# Design review: a helical minibinder against a phage tail assembly protein

Target, a phage tail assembly protein from Acetobacter orientalis (possibly one domain of it): MNSEATVADDLPPTLTIELDPPIEVKGGATYSELNLSEPLSGQVLNAEKHLKGNFGAAELRLYALTLVSQNSGVPMNVLRDYCPIGTLNRAANYLQRFIEAGQGTGAS

Starting minibinder, the first parent: SEVERLFEEIKEKMKEVEELFDKAEKKIENGDDDDDDKKDRLDFILFFIRIIKSRFKNLKKNHDGHTESDLEELLDQLEFIYNLLKSLLN

Structure prediction before any mutation:
Amino acid sequence: MNSEATVADDLPPTLTIELDPPIEVKGGATYSELNLSEPLSGQVLNAEKHLKGNFGAAELRLYALTLVSQNSGVPMNVLRDYCPIGTLNRAANYLQRFIEAGQGTGAS
Amino acid sequence: SEVERLFEEIKEKMKEVEELFDKAEKKIENGDDDDDDKKDRLDFILFFIRIIKSRFKNLKKNHDGHTESDLEELLDQLEFIYNLLKSLLN
């Protein structure tokens, strides 16, 4: 019998995603990582402004950018212009897991 | 009713999308595994699926005069995702 009982829902309370290479803004800050944690209600509400009714890929990317920017503290323009899309997607998926956990389990 | 029909249709389409996602994920794991572009696209599709599932769950709990049109939009979004996944498999 294997120890499958030790496999739990793995949502770490914080996640650090390395930016390699670091993002160096000319005349500004250098960003070497995204430091993520459970989003605040206001961060979610601000991001959800992009998801009014009918939305597609563009609105979803704006949702991801807004959510990650507010949570990580990295300015929106820095993420938009310099963050690799795969890194953004990974960050957004992590943060969305908290939002899903808060929605309750009674659906279906 | 039309709303009940749409709920069932979305549930069926969501199952199809999730099965195709699992197939695409498995193919990318087994194929030429340095294809970071495909992995990035798969991560974006996963995020999209998560959002649709959240919204579907909310619509089941909270209905109003817009529920039918909101469900029709979800079905369109699921069809869009299905086509993105098929593109990845080709």
């Amino acid at each position: 019998m294997n120890s499958e009982a030790t496999v739990a829902d793995d949502l770490p309370p914080t996640l650090t995603i390395e930016l390699d290479p670091p993002i160096e803004v000319k005349g500004g800050a250098t960003y070497s990582e995204l430091n993520l944690s459970e989003p605040l209600s206001g961060q979610v509400l601000n991001a959800e402004k992009h998801l009014k009714g009918n939305f597609g890929a563009a609105e979803l990317r704006l949702y991801a950018l807004t959510l990650v920017s507010q949570n990580s503290g990295v300015p929106m323009n820095v993420l938009r212009d310099y963050c690799p899309i795969g890194t953004l997607n990974r960050a957004a998926n992590y943060l969305q897991r908290f939002i899903e956990a808060g929605q309750g389990t009674g659906a279906s | 009713s039309e709303v009940e029909r749409l709920f069932e249709e979305i549930k069926e389409k969501m199952k199809e999308v999730e099965e195709l996602f699992d197939k695409a994920e498995k193919k990318i794991e087994n194929g030429d595994d340095d294809d970071d572009d495909k992995k990035d696209r798969l991560d974006f599709i996963l995020f999209f699926i998560r959002i649709i599932k959240s919204r579907f769950k909310n619509l089941k709990k909270n209905h109003d005069g817009h529920t039918e049109s909101d469900l029709e939009e979800l079905l369109d979004q699921l069809e869009f995702i299905y086509n993105l996944l098929k593109s990845l498999l080709n």

All structures here are computer models, and every verdict on binding is a prediction drawn from the modelled interface, not a measurement.

## D40N

The D40N mutant's affinity for the target is estimated to be close to that of the parent, which stays in place. D40 sits on the binder's helix 2, where it packs against target G86 and its backbone hydrogen-bonds to target N89. N40 keeps both contacts. Elsewhere, binder E73 loses its hydrogen bond to the backbone of target N54. The side chain's charge probably matters little here, since the retained hydrogen bond comes from the backbone.

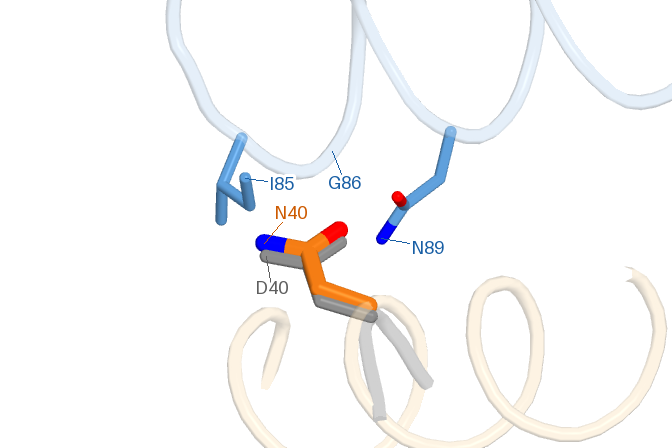
Close-up of D40N beside target residues I85, G86 and N89, with the old side chain gray, the new one orange and the target blue. The close-ups each come from a single predicted structure, whose polar contacts are dashed; the text counts only contacts that most of the models share.

## F47V

Binding to the target under F47V is predicted to be impaired, so the parent stays. F47, on helix 2, packs against a broad patch of the target: L60, Y63, A64, A92, N93 and Q96. The model gives V47 no reliable placement, so its new contacts cannot be read. Valine is nonpolar but much shorter than phenylalanine, and probably fills this patch poorly.

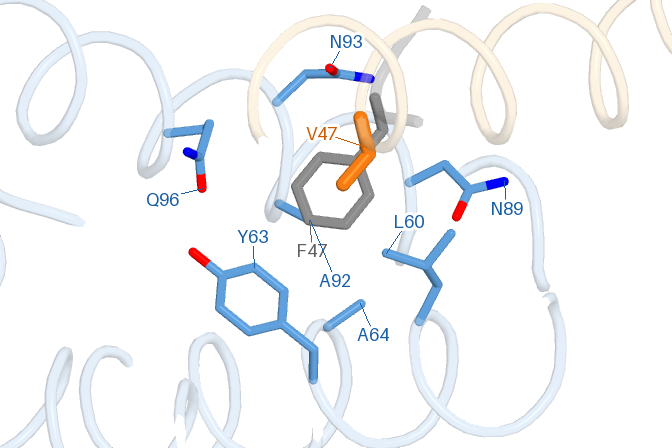
Close-up of F47V with target residues L60, Y63, A64, N89, A92, N93 and Q96.

## R55K

Should R55K be adopted, the target is predicted to be held about equally tightly; the parent is kept. R55 lies further along helix 2 and packs against target F55. K55 does the same, while neighboring binder F48 loses its contact with target G56. Lysine is also long and positively charged, which probably explains why the swap changes so little.

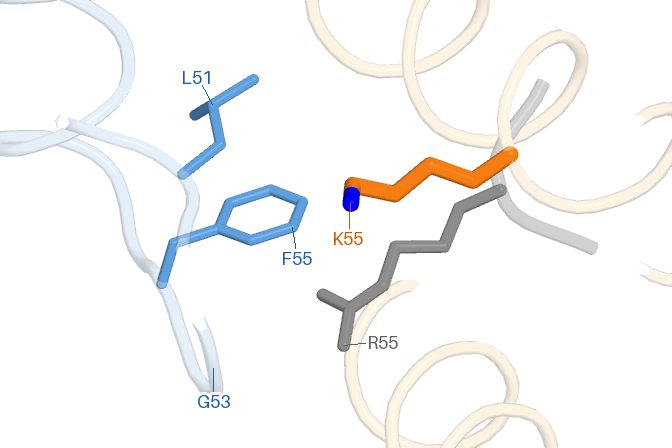
Close-up of R55K with target residues L51, G53 and F55.

## S54V with Q77V

The S54V, Q77V double mutant's affinity for the target is estimated to be lower than that of the parent, which remains. In the parent, S54 on helix 2 hydrogen-bonds to target Q103. Q77, on helix 3, packs against target F55 and its side chain hydrogen-bonds to that residue's backbone. Neither valine is placed reliably. Valine's side chain cannot hydrogen-bond, so both polar links are probably lost, but this pair cannot show which mutation does the harm.

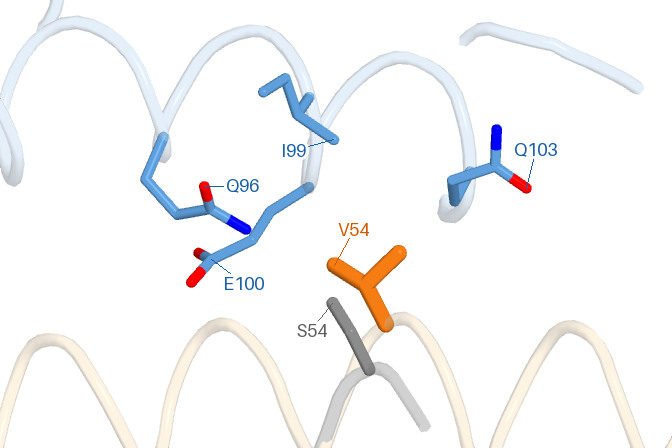
Close-up of S54V with target residues Q96, I99, E100 and Q103.

## F47N

Binding to the target under F47N is predicted to be impaired, and the parent stands. The same helix 2 position is tested again, now with a small polar side chain in place of the phenylalanine that covers target L60, Y63, A64, A92, N93 and Q96. N47 has no dependable modelled position. Asparagine probably offers too little nonpolar surface to a patch containing L60 and two alanines.

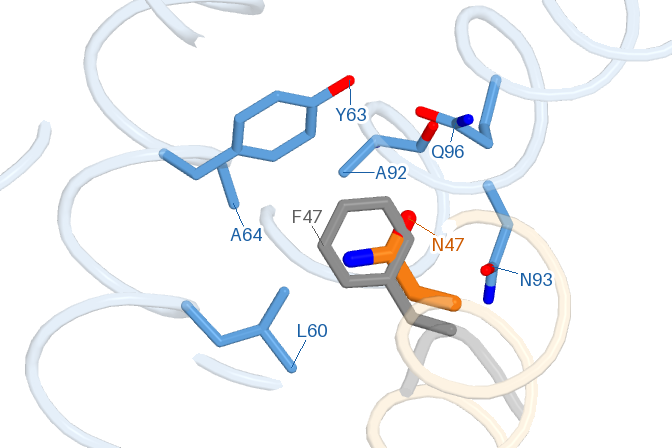
Close-up of F47N with target residues L60, Y63, A64, A92, N93 and Q96.

## F47Q with I51M

Should F47Q and I51M be adopted together, the target is predicted to be held more weakly. The parent does not change. F47 packs on the patch already described; I51, one turn further along helix 2, packs against target F55, L60, Y63 and Q96. The model settles on no clear position for either replacement. Glutamine is longer than asparagine but still polar, which probably suits the patch badly. The contribution of I51M cannot be separated.

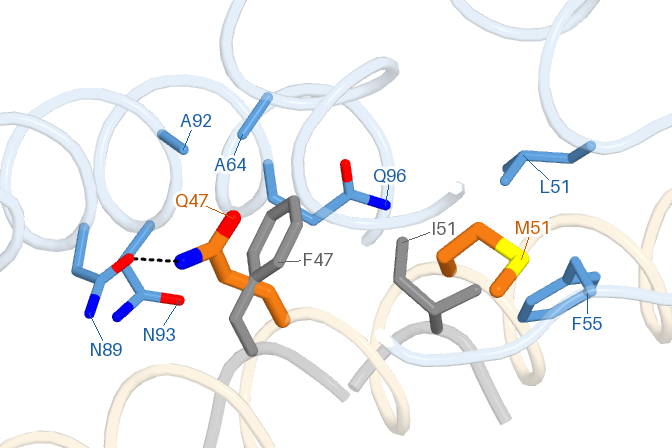
Close-up of F47Q and I51M with target residues L51, F55, A64, N89, A92, N93 and Q96.

## F44R with Q77L

The F44R, Q77L mutant's affinity for the target is estimated to be lower than that of the parent, which is retained. F44, on helix 2, packs against target A57, L60, R61 and N89, while Q77 on helix 3 packs on target F55 and hydrogen-bonds to its backbone. Neither new side chain is modelled with confidence. Arginine probably brings unfavorable positive charge close to target R61, and leucine cannot replace glutamine's hydrogen bond; the two effects are not separated.

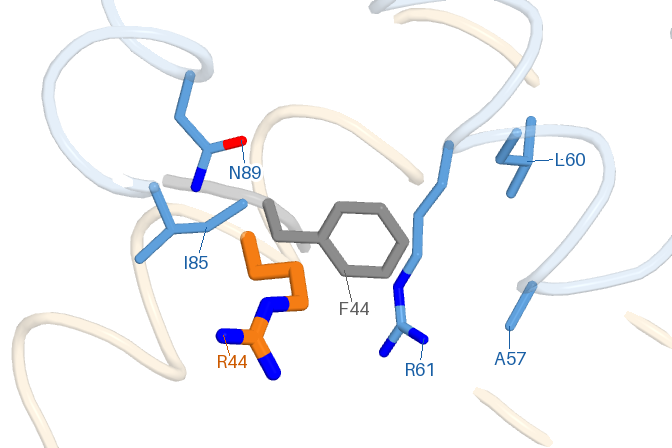
Close-up of F44R with target residues A57, L60, R61, I85 and N89.

## F47L

Binding to the target under F47L is predicted to be improved, and this mutant becomes the new parent. L47 keeps the contacts of F47 with target L60, A92, N93 and Q96 but gives up those with Y63 and A64. Its backbone also gains a hydrogen bond to target N93. Leucine is smaller than phenylalanine yet still nonpolar and longer than valine, so it probably fits this patch better.

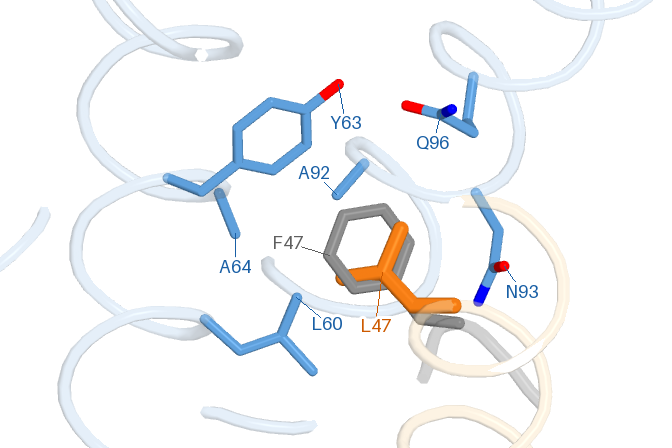
Close-up of F47L with target residues L60, Y63, A64, A92, N93 and Q96.

## I51V with K57R

Should I51V and K57R be adopted, the target is predicted to be held more tightly. The double mutant becomes the parent. On helix 2, binder I51 packs against target L51, F55, L60 and Y63; V51 keeps all but L51. Position 57, also on helix 2, only grazes target E100 and Q103 before and after. The slightly smaller valine probably still serves this nonpolar surface, but the contacts do not explain the gain, and neither mutation can claim it alone.

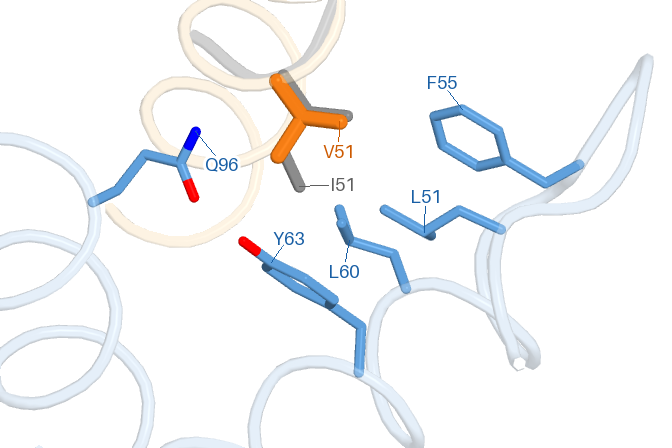
Close-up of I51V with target residues L51, F55, L60, Y63 and Q96.

## F48M with R50M

The F48M, R50M mutant's affinity for the target is estimated to be lower than that of the parent, which stays. Both positions are on helix 2. F48 packs on target F55, G56 and L60; M48 keeps only L60. R50 hydrogen-bonds to target N93 and forms a salt bridge with target E100, despite lying near the like-charged R97. M50 merely packs on N93 and Q96. Binder K53 picks up a salt bridge with E100, but D40 loses its backbone hydrogen bond to N89. Losing arginine's charge probably hurts, though the F48 change may share the blame.

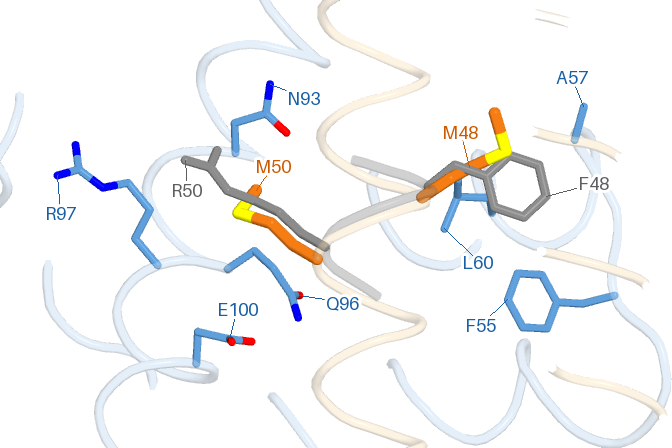
Close-up of F48M and R50M with target residues F55, A57, L60, N93, Q96, R97 and E100.

## I52M with N58R

Binding to the target under I52M and N58R is predicted to be improved, and the pair is carried into the new parent. Neither I52 nor N58, both on helix 2, has a steady target contact. M52 packs against target F55, and R58 forms a salt bridge with target E48. In exchange, binder D40 loses G86, and V51 loses target F55 and L60. The new nonpolar contact and the new charge pair probably outweigh those losses, but their shares are unknown.

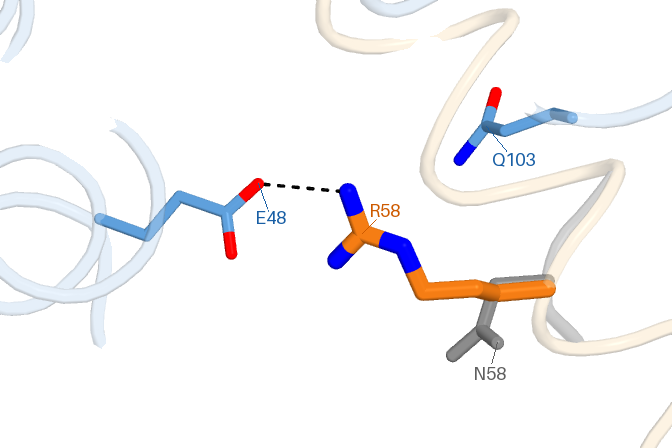
Close-up of N58R with target residues E48 and Q103.

## F44S with E73T

Should F44S and E73T be adopted, the target is predicted to be held far more weakly, so the parent stays. F44 packs on target A57, L60, R61 and N89, whereas S44 only brushes L60 and N89. On helix 3, E73 packs on target G53 and T73 on N54 instead. V51 regains target L60, while D40 loses I85. The collapse probably owes much to serine's small, polar side chain, though E73T is not tested alone.

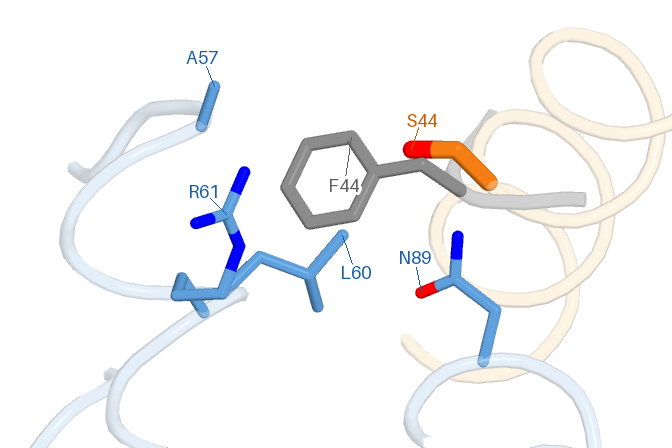
Close-up of F44S with target residues A57, L60, R61 and N89.

## Q77V

The Q77V mutant's affinity for the target is estimated to be lower than that of the parent, which is kept. Q77, on helix 3, packs on target N54 and F55 and its side chain hydrogen-bonds to the backbone of F55. V77 just skims both residues, and the hydrogen bond is gone; a new V51 contact with target L60 does not compensate. Valine probably fails here because it cannot make that polar link.

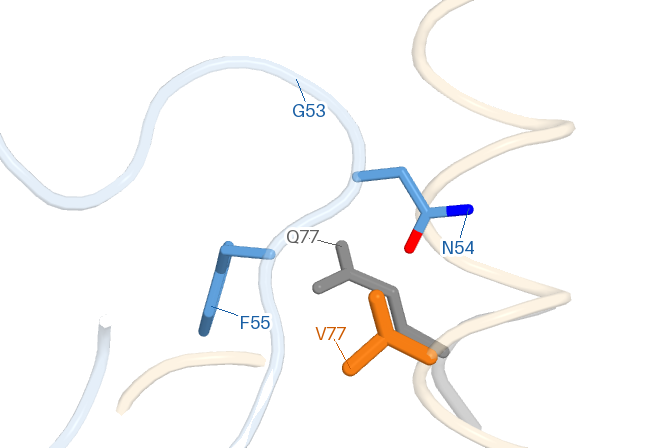
Close-up of Q77V with target residues G53, N54 and F55.

## V51S

Binding to the target under V51S is predicted to be severely impaired, and the parent remains. In this parent, V51 on helix 2 packs against target Y63. The modelled position of S51 is too uncertain to read. Serine is similar in size to valine but polar, so the loss of nonpolar surface is the probable cause.

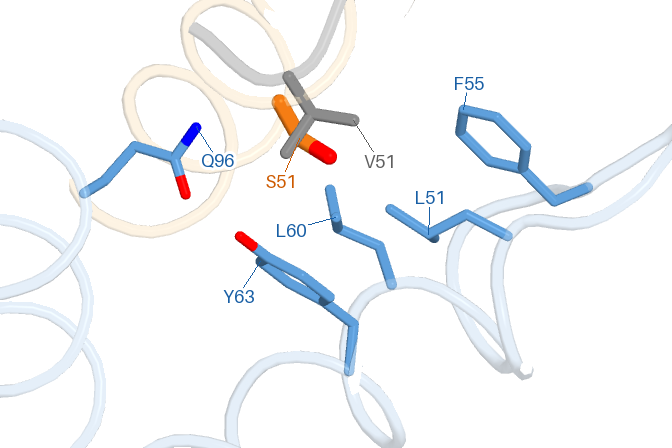
Close-up of V51S with target residues L51, F55, L60, Y63 and Q96.

## F44K with D76E

Should F44K and D76E be adopted, the target is predicted to be held far more weakly. The parent is unchanged. K44 on helix 2 keeps only slight contact with target L60 and N89, losing A57 and R61. On helix 3, D76 touches target N54 lightly and E76 not steadily at all. V51 gains L60, but D40 loses I85 and its backbone hydrogen bond to N89. Lysine probably suits a nonpolar patch beside positively charged R61 poorly; D76E's share is unresolved.

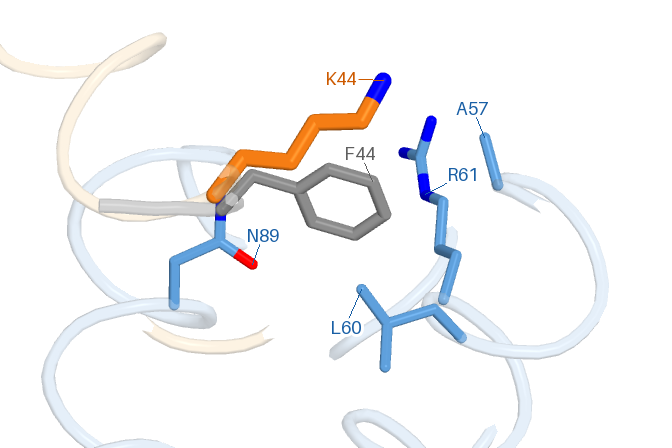
Close-up of F44K with target residues A57, L60, R61 and N89.

## S54V

The S54V mutant's affinity for the target is estimated to be higher than that of the parent, and it becomes the new parent. S54, on helix 2, hydrogen-bonds to target Q96 and Q103, with a further backbone hydrogen bond to Q103. V54 gives these up and packs on target I99, E100 and Q103, while binder R57 gains a hydrogen bond to the backbone of E100. Nonpolar contact with I99 probably helps repay the lost polar links.

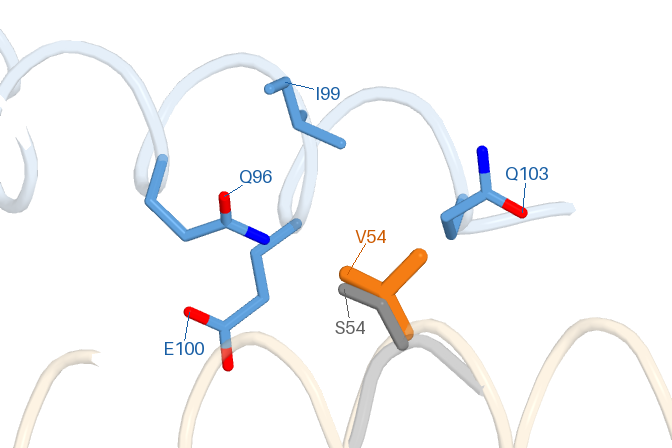
Close-up of S54V with target residues Q96, I99, E100 and Q103.

## R55L with K60A

Binding to the target under R55L and K60A is predicted to be impaired, so the parent stays. Both positions are on helix 2. L55 still packs on target F55, as R55 does, and position 60 has no steady target contact either way. V51 gains target L60, but D40 loses I85 and Q77 loses N54. These small shifts do not clearly explain the result, and the mutations are not separated.

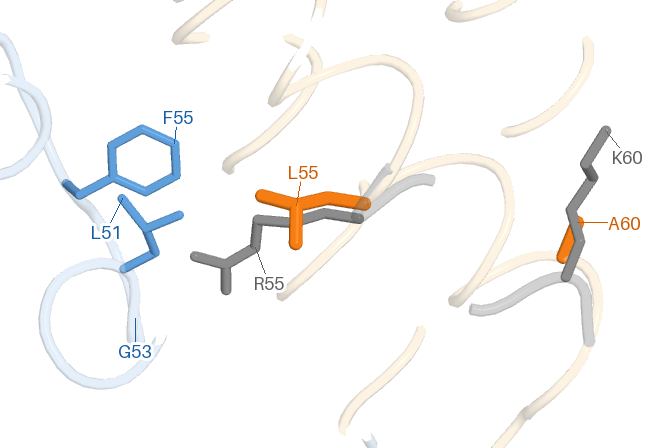
Close-up of R55L and K60A with target residues L51, G53 and F55.

## F44Y with L47M

Should F44Y and L47M be adopted, the target is predicted to be held far more weakly, and the parent is retained. F44 packs on target A57, L60, R61 and N89; L47 packs on L60, A92, N93 and Q96, with a backbone hydrogen bond to N93. Neither replacement has a trustworthy modelled position. Both are fairly conservative swaps, and the contacts do not show which one causes the loss.

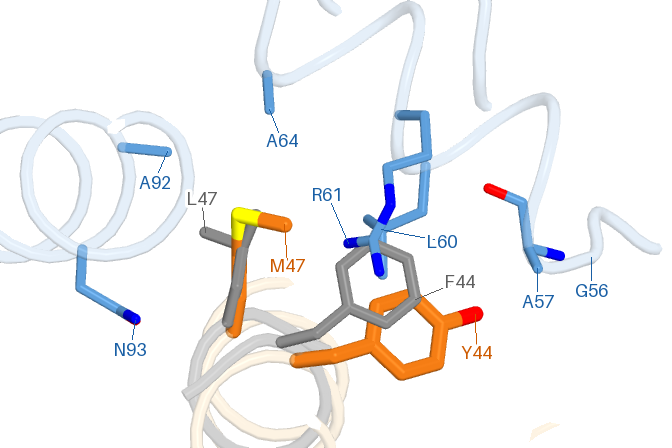
Close-up of F44Y and L47M with target residues G56, A57, L60, R61, A64, A92 and N93.

## The resulting design

The best design carries F47L, I51V, I52M, S54V, K57R and N58R. Its predicted binding is far better than that of the starting minibinder, and its interface is modelled with confidence.

Final minibinder: SEVERLFEEIKEKMKEVEELFDKAEKKIENGDDDDDDKKDRLDFILLFIRVMKVRFRRLKKNHDGHTESDLEELLDQLEFIYNLLKSLLN

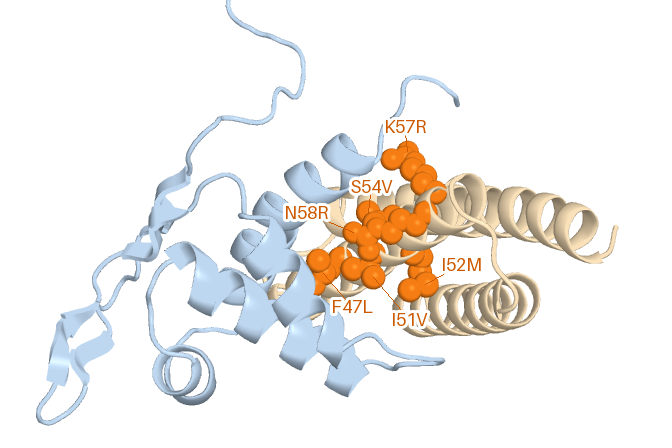
The whole final complex, with the target pale blue, the binder pale orange and the side chains that differ from the start shown as orange spheres.

## What this target wants from a binder

The predictions favor a nonpolar stripe on helix 2. Position 44 carries phenylalanine against target A57, L60, R61 and N89; every mutant that replaces it is predicted to bind worse, though always alongside another mutation. Position 47 favors leucine: valine and asparagine each fall short alone, while glutamine and methionine fail only in pairs. Position 51 favors valine, with serine a severe loss.

Around that stripe, the predictions favor keeping R50 near target E100 and F48 against target F55, G56 and L60, though these two are tested only together. Valine at 54 is favored beside target I99. M52 and R58 look useful against target F55 and E48, but they too arrive as a pair.

On helix 3, Q77 appears worth keeping for its hydrogen bond to the backbone of target F55. Position 40 tolerates loss of charge, and position 55 accepts lysine for arginine. What the predictions advise against is polar or charged side chains within the nonpolar stripe, and valine at 77.